The target was the bacterial HigA family addiction module antidote protein.

Target sequence: MRQVRSSNANRTLTRRPTTPGEILSEEFLRPLRMTQKQLADHLGCDVKVVNRIVNGRTSVTAEMALRLAASFRTTPEFWLNAQKAVDLYDARARVRRLPRPLRLAS

Starting nanobody sequence: QLQLVESGGGLVQAGGSLRLSCTASGRYNTMGWFRQGPGKEREFVALIFGRFGATYYADSVKGRFTISRDNAKNTLYLQMNSLKSEDTAVYYCAAAKLSAVSMEDYDYWGKGTRVTVSS

This is the structural model for those sequences.
Amino acid sequence: MRQVRSSNANRTLTRRPTTPGEILSEEFLRPLRMTQKQLADHLGCDVKVVNRIVNGRTSVTAEMALRLAASFRTTPEFWLNAQKAVDLYDARARVRRLPRPLRLAS
Amino acid sequence: QLQLVESGGGLVQAGGSLRLSCTASGRYNTMGWFRQGPGKEREFVALIFGRFGATYYADSVKGRFTISRDNAKNTLYLQMNSLKSEDTAVYYCAAAKLSAVSMEDYDYWGKGTRVTVSS
Repeated sequence: MRQVRSSNANRTLTRRPTTPGEILSEEFLRPLRMTQKQLADHLGCDVKVVNRIVNGRTSVTAEMALRLAASFRTTPEFWLNAQKAVDLYDARARVRRLPRPLRLAS
Repeated sequence: QLQLVESGGGLVQAGGSLRLSCTASGRYNTMGWFRQGPGKEREFVALIFGRFGATYYADSVKGRFTISRDNAKNTLYLQMNSLKSEDTAVYYCAAAKLSAVSMEDYDYWGKGTRVTVSS
């Protein structure tokens, strides 16, 4: 049985959201013919930082989201929301049972 | 000349469904849907990138609307489910040759298709 992938049996089933690193690599860098090194130089960081984001080894932080938003004319929330979506997806796969709602008093 | 032609708008009851289509005459990296309700400014609804097909939605439509793209037909879709009266708007198809998130980065726009959601 395969893990963490959508089934084609129901077209309404969701699949793992694209990570911010995949978006950065495939939808920004590749169409612009820009290397990770060129982006790192533009951002003023080590190329390893960019590489870890692209490969999904490091989350996009608020500070990096600001820098990516400025560089590519997005909002910071665009990058942070992409990160949040994959994090929640992955967390749901790990969490077997969620706590019950608290009993609230007015 | 590049053209985007929307179709599929109409009158629908609240809770109903509607599917919008947008046929493009050329290739674009990013395509999206925007809408403008009565007395409101145009707002983002959803986008899809061309290479990896990543999608993003406005919070107000997340879970109810699905954007998709058929690259062989050069056609963008918006499946709208669980429609509400606040979804009433003119819906615009938009496209950019580069990756675009902000409205000002979309270079090409359709004329729009009207969706009216009645109670």

Every structure and outcome here reflects a computed prediction of the interface, and none was measured in a lab.

## Mutant 1: Y56P

Binder Y56 rested against F78 on a target helix. With Y56P, the mutant was far inferior by the score to the parent sequence, meaning the best design so far. No reliable binding pose emerged. Proline probably both removed an aromatic contact and constrained the backbone.

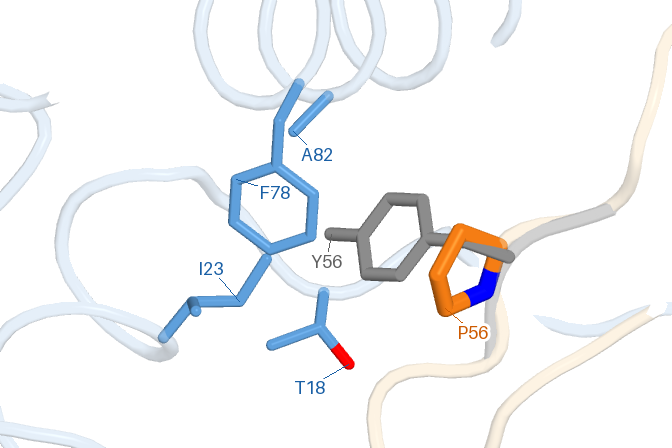
Y56P laid onto the parent's pose near target T18, I23, F78 and A82, with the old side chain gray, the new one orange and target residues blue. In every panel, a dashed line is a polar contact in that particular model; the text follows the consensus of the predictions, so the two can differ.

## Mutant 2: N29H

N29H replaced an asparagine that only grazed target E27 and P31. The mutant was far superior by the score and became the parent sequence. Histidine packed against both helix residues and hydrogen-bonded to the side chain and backbone of E27, suggesting that its ring bridged a gap. Binder L98 also gained contact with target P31, and binder E104 a salt bridge to target R73, although binder S99 lost its bond to the E27 backbone.

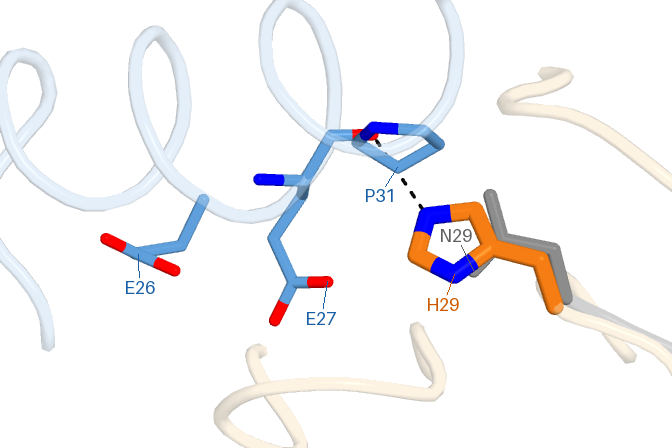
N29H with target E26, E27 and P31.

## Mutant 3: S99M

The binder's small S99 sat against target F28. Lengthening it through S99M gave a mutant far inferior by the score, with no dependable pose. There may have been too little room for methionine beside the helix.

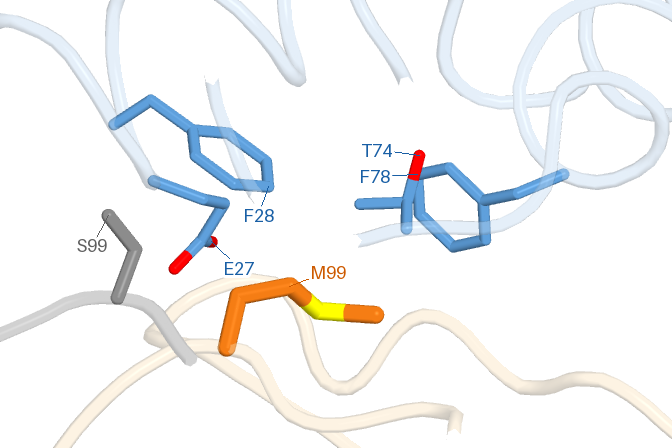
S99M with target E27, F28, T74 and F78.

## Mutant 4: L98Q

L98Q put an amide where leucine had touched target P31 and L32. By the score, the result was inferior. Glutamine merely brushed L32, and binder E104 lost its salt bridge, though binder S99 and D105 gained contacts. A polar side chain likely suited this hydrophobic patch less well.

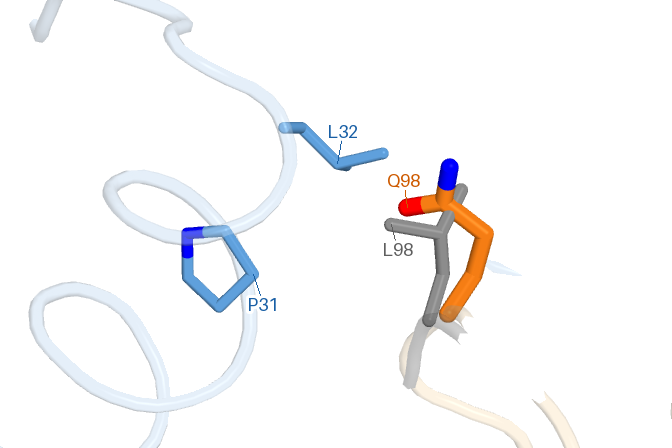
L98Q beside target P31 and L32.

## Mutant 5: F49N

Binder F49 lay against target E27, F28 and F78, all in helices. F49N proved far inferior by the score, and the nanobody could not be placed with confidence. Asparagine presumably could not supply the broad nonpolar face that had met the two target rings.

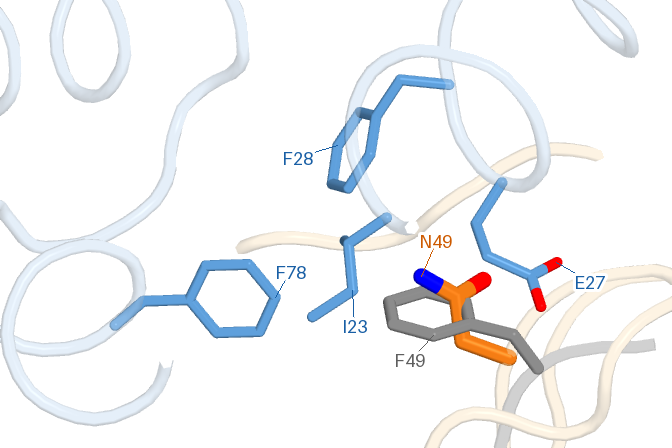
F49N laid onto the parent's pose near target I23, E27, F28 and F78.

## Mutant 6: D105K

D105K reversed the charge of a residue that formed a salt bridge with R73 in a target loop. This mutant was far inferior by the score and lacked a trustworthy pose. Repulsion between lysine and arginine was a plausible cause.

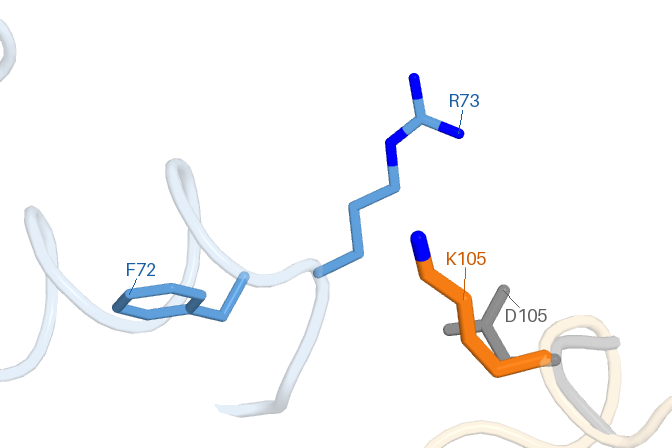
D105K beside target F72 and R73.

## Mutant 7: S99L

S99L exchanged the serine against target F28 for a branched hydrophobic residue. By the score it was far inferior, and no convincing complex was predicted. As with methionine, crowding probably outweighed any benefit of nonpolar surface near the ring.

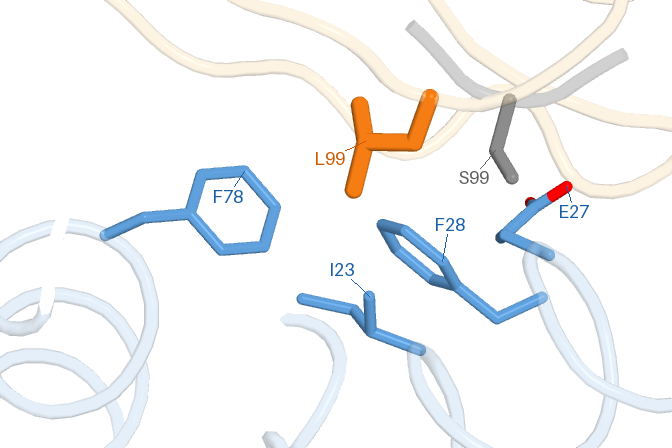
S99L laid onto the parent's pose near target I23, E27, F28 and F78.

## Mutant 8: S99G

With S99G, the side chain touching target F28 was removed altogether. The mutant came out far inferior by the score, its pose uncertain. Bulk alone therefore could not explain this position. Serine may have offered a close fit and a useful hydroxyl, whereas glycine left a gap or loosened the binder loop.

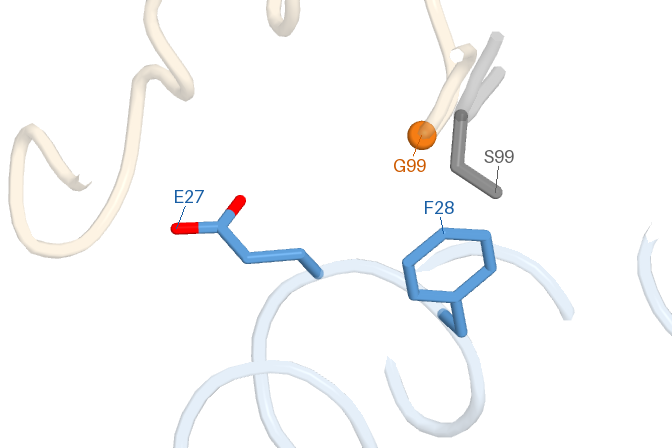
S99G beside target E27 and F28.

## Mutant 9: S102L

Binder S102 hydrogen-bonded to the backbone of target R73. The S102L replacement was superior by the score and joined N29H in the parent sequence. Leucine gave up that bond but packed against target R73 and T74, while binder D105 added packing against R73. Covering this loop was apparently worth more than one hydrogen bond.

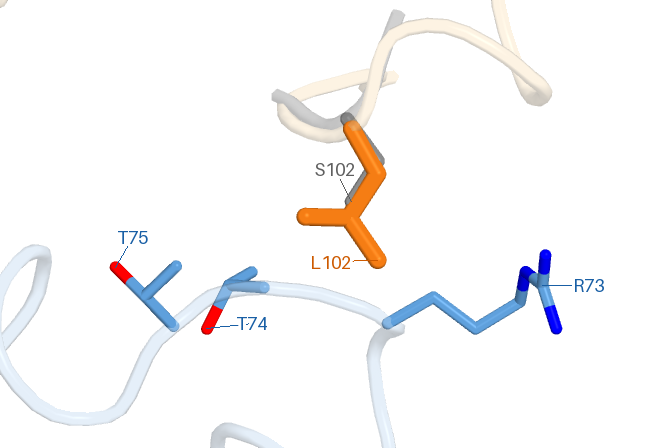
S102L with target R73, T74 and T75.

## Mutant 10: A54N

A54N enlarged an alanine nestled against target T18 and I23. The mutant was far inferior by the score. Asparagine hydrogen-bonded to target T18 and E27, but the I23 contact disappeared, and binder H29 lost its packing on target E27 and P31 and its bond to the E27 backbone. The new bonds seemed to come at the expense of the surrounding fit.

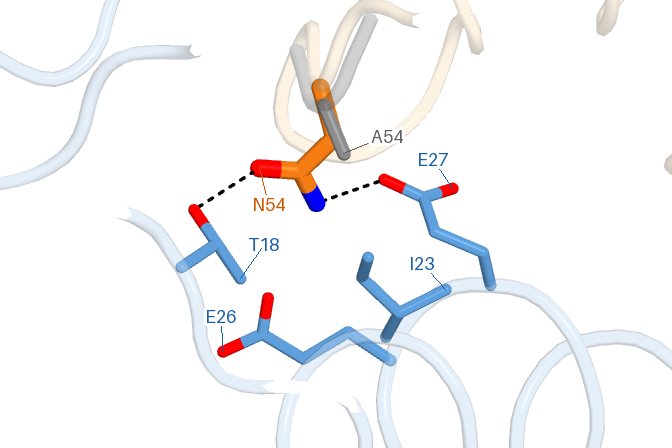
A54N with target T18, I23, E26 and E27.

## Mutant 11: D105S

Binder D105 both packed against target R73 and paired with its charge. After D105S, the score was essentially unchanged, and the parent sequence was retained. Serine hardly reached R73, and the salt bridge from binder E104 vanished too. These bridges thus appeared dispensable, suggesting that D105K had suffered mainly from the added lysine.

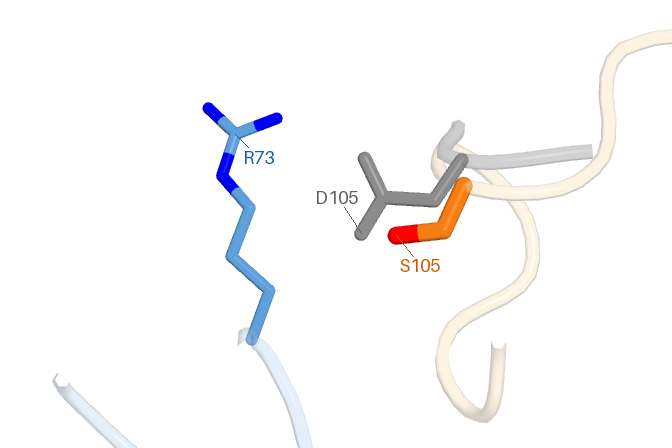
D105S beside target R73.

## Mutant 12: F52T

F52T replaced a ring lying on target E22 and E26, at a position whose backbone bonded to target E27. The mutant was about level with the parent by the score and was not kept. Threonine preserved the backbone bond, touched target T18, E26 and E27, and added a hydrogen bond to E27. Binder H29 and G53 each lost a bond to E27, perhaps cancelling the gains.

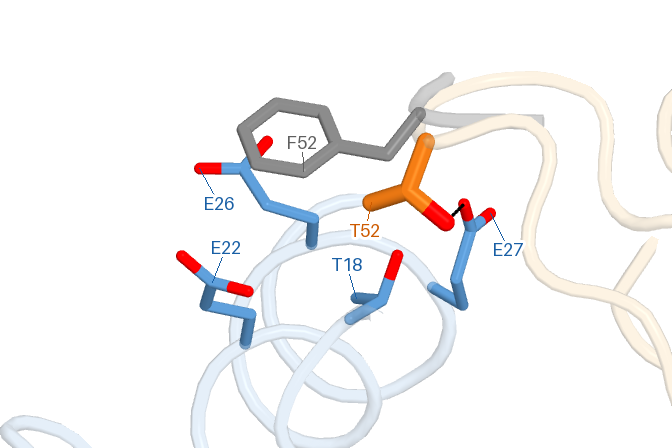
F52T with target T18, E22, E26 and E27.

## Mutant 13: F49H

F49H placed a smaller, more polar ring where phenylalanine met target E27, F28 and F78. It was far inferior by the score, leaving no credible pose. Taken with F49N, this suggested that the site needed phenylalanine's size and hydrophobicity, and that a ring alone was insufficient.

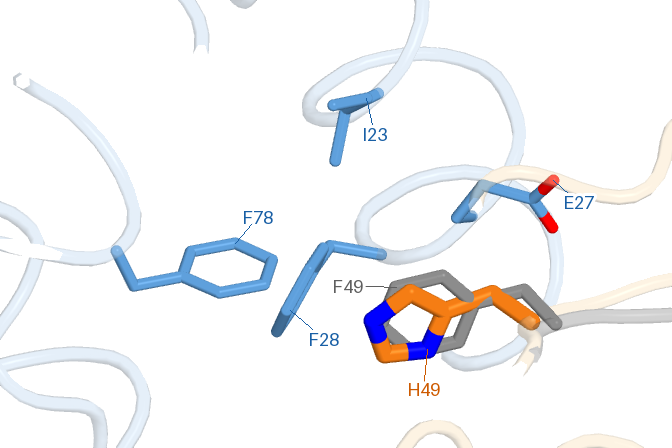
F49H laid onto the parent's pose near target I23, E27, F28 and F78.

## Mutant 14: F52I

F52I swapped the ring on target E22 and E26 for a branched aliphatic side chain. Superior by the score, this mutant became the parent sequence. Isoleucine kept both contacts and the backbone bond to target E27, and also packed against E27, though binder A54 lost contact with target T18. Its shape probably fitted the carbon stems of the three glutamates more closely.

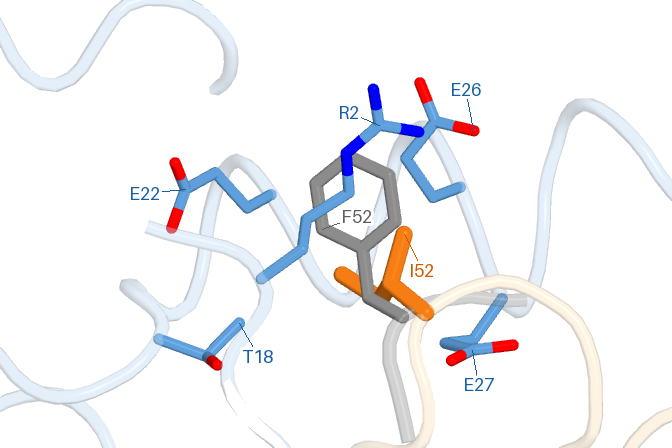
F52I with target R2, T18, E22, E26 and E27.

## Mutant 15: I52S

I52S shortened the side chain spanning target E22, E26 and E27. The result was inferior by the score. Serine added a hydrogen bond to E27 but gave up the packing, and binder H29 lost most of its contacts. New contacts from binder A54 to target T18 and binder Y56 to target N81 apparently did not compensate.

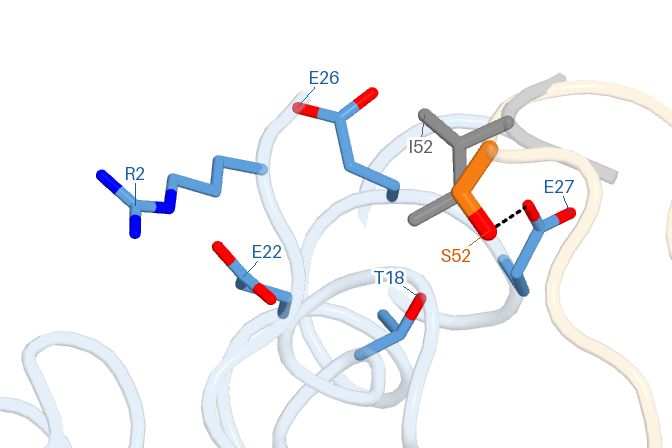
I52S with target R2, T18, E22, E26 and E27.

## Mutant 16: G50T

Binder G50 made only glancing contact with target E27. G50T left the score about the same and was not carried forward. Threonine remained just as peripheral, which may explain the tolerance, although binder A54 and L98 picked up contacts with target E27 and L32, respectively.

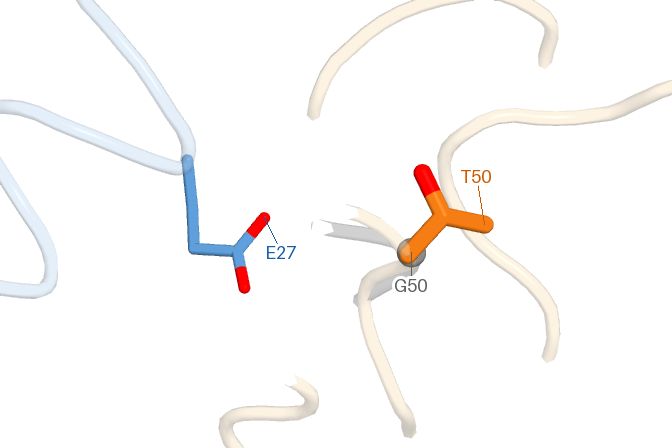
G50T beside target E27.

## Mutant 17: G50N

G50N introduced an amide in place of the same glycine at the edge of target E27. The mutant was comparable by the score, so glycine stayed. Asparagine scarcely met E27, while binder A54 again gained contact with it. Side chains at position 50 seemed to contribute little.

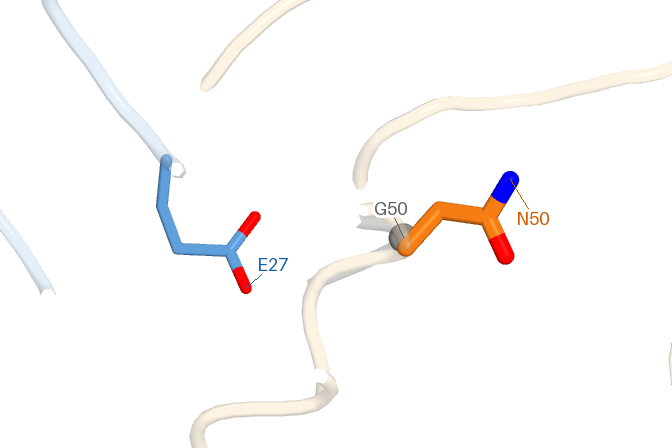
G50N beside target E27.

## Mutant 18: I52E

I52E put a carboxylate where isoleucine lay against target E22, E26 and E27. By the score, this mutant was far inferior, and its placement was unreliable. The three target glutamates most likely repelled the added negative charge.

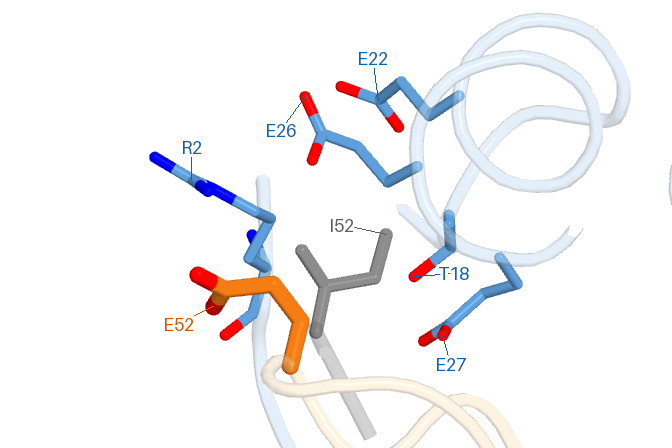
I52E laid onto the parent's pose near target R2, T18, E22, E26 and E27.

## What the predictions favored

The best design carried N29H+F52I+S102L. It was far superior to the starting nanobody by the score and had a confidently predicted interface.

Final sequence: QLQLVESGGGLVQAGGSLRLSCTASGRYHTMGWFRQGPGKEREFVALIFGRIGATYYADSVKGRFTISRDNAKNTLYLQMNSLKSEDTAVYYCAAAKLSAVLMEDYDYWGKGTRVTVSS

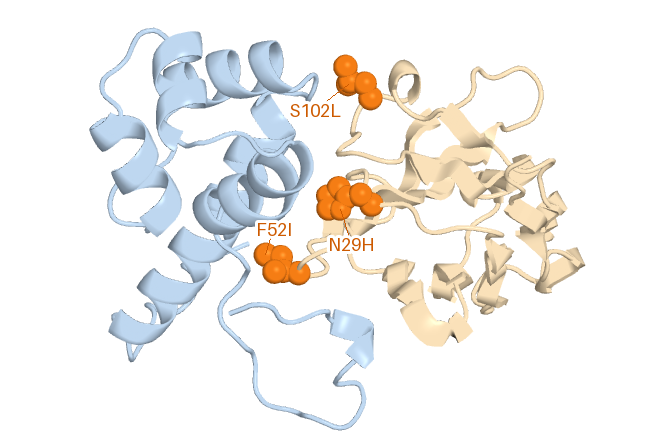
The final complex, with the target pale blue, the binder pale orange and the side chains of N29H+F52I+S102L as orange spheres.

The predictions favored a binder that covered target F28 and F78 with nonpolar surface and surrounded target E27 with hydrogen bonds. On the binder, that meant phenylalanine at 49, tyrosine at 56 and a small serine at 99, together with a histidine at 29 that could both pack and bond. Branched hydrophobic residues were preferred at 52, against the target's glutamates, at 98, beside target P31, and at 102, over target R73 and T74. Binder R51 and V101 also made contacts but were never varied.

Binder position 50 tolerated threonine or asparagine, and 105 tolerated a neutral serine. The predictions disfavored like charges facing the target at 52 or 105, polar replacements at 49, 54 or 98, serine at 52, proline at 56, and either added bulk or glycine at 99. Extra hydrogen bonds brought no predicted advantage when they cost existing packing.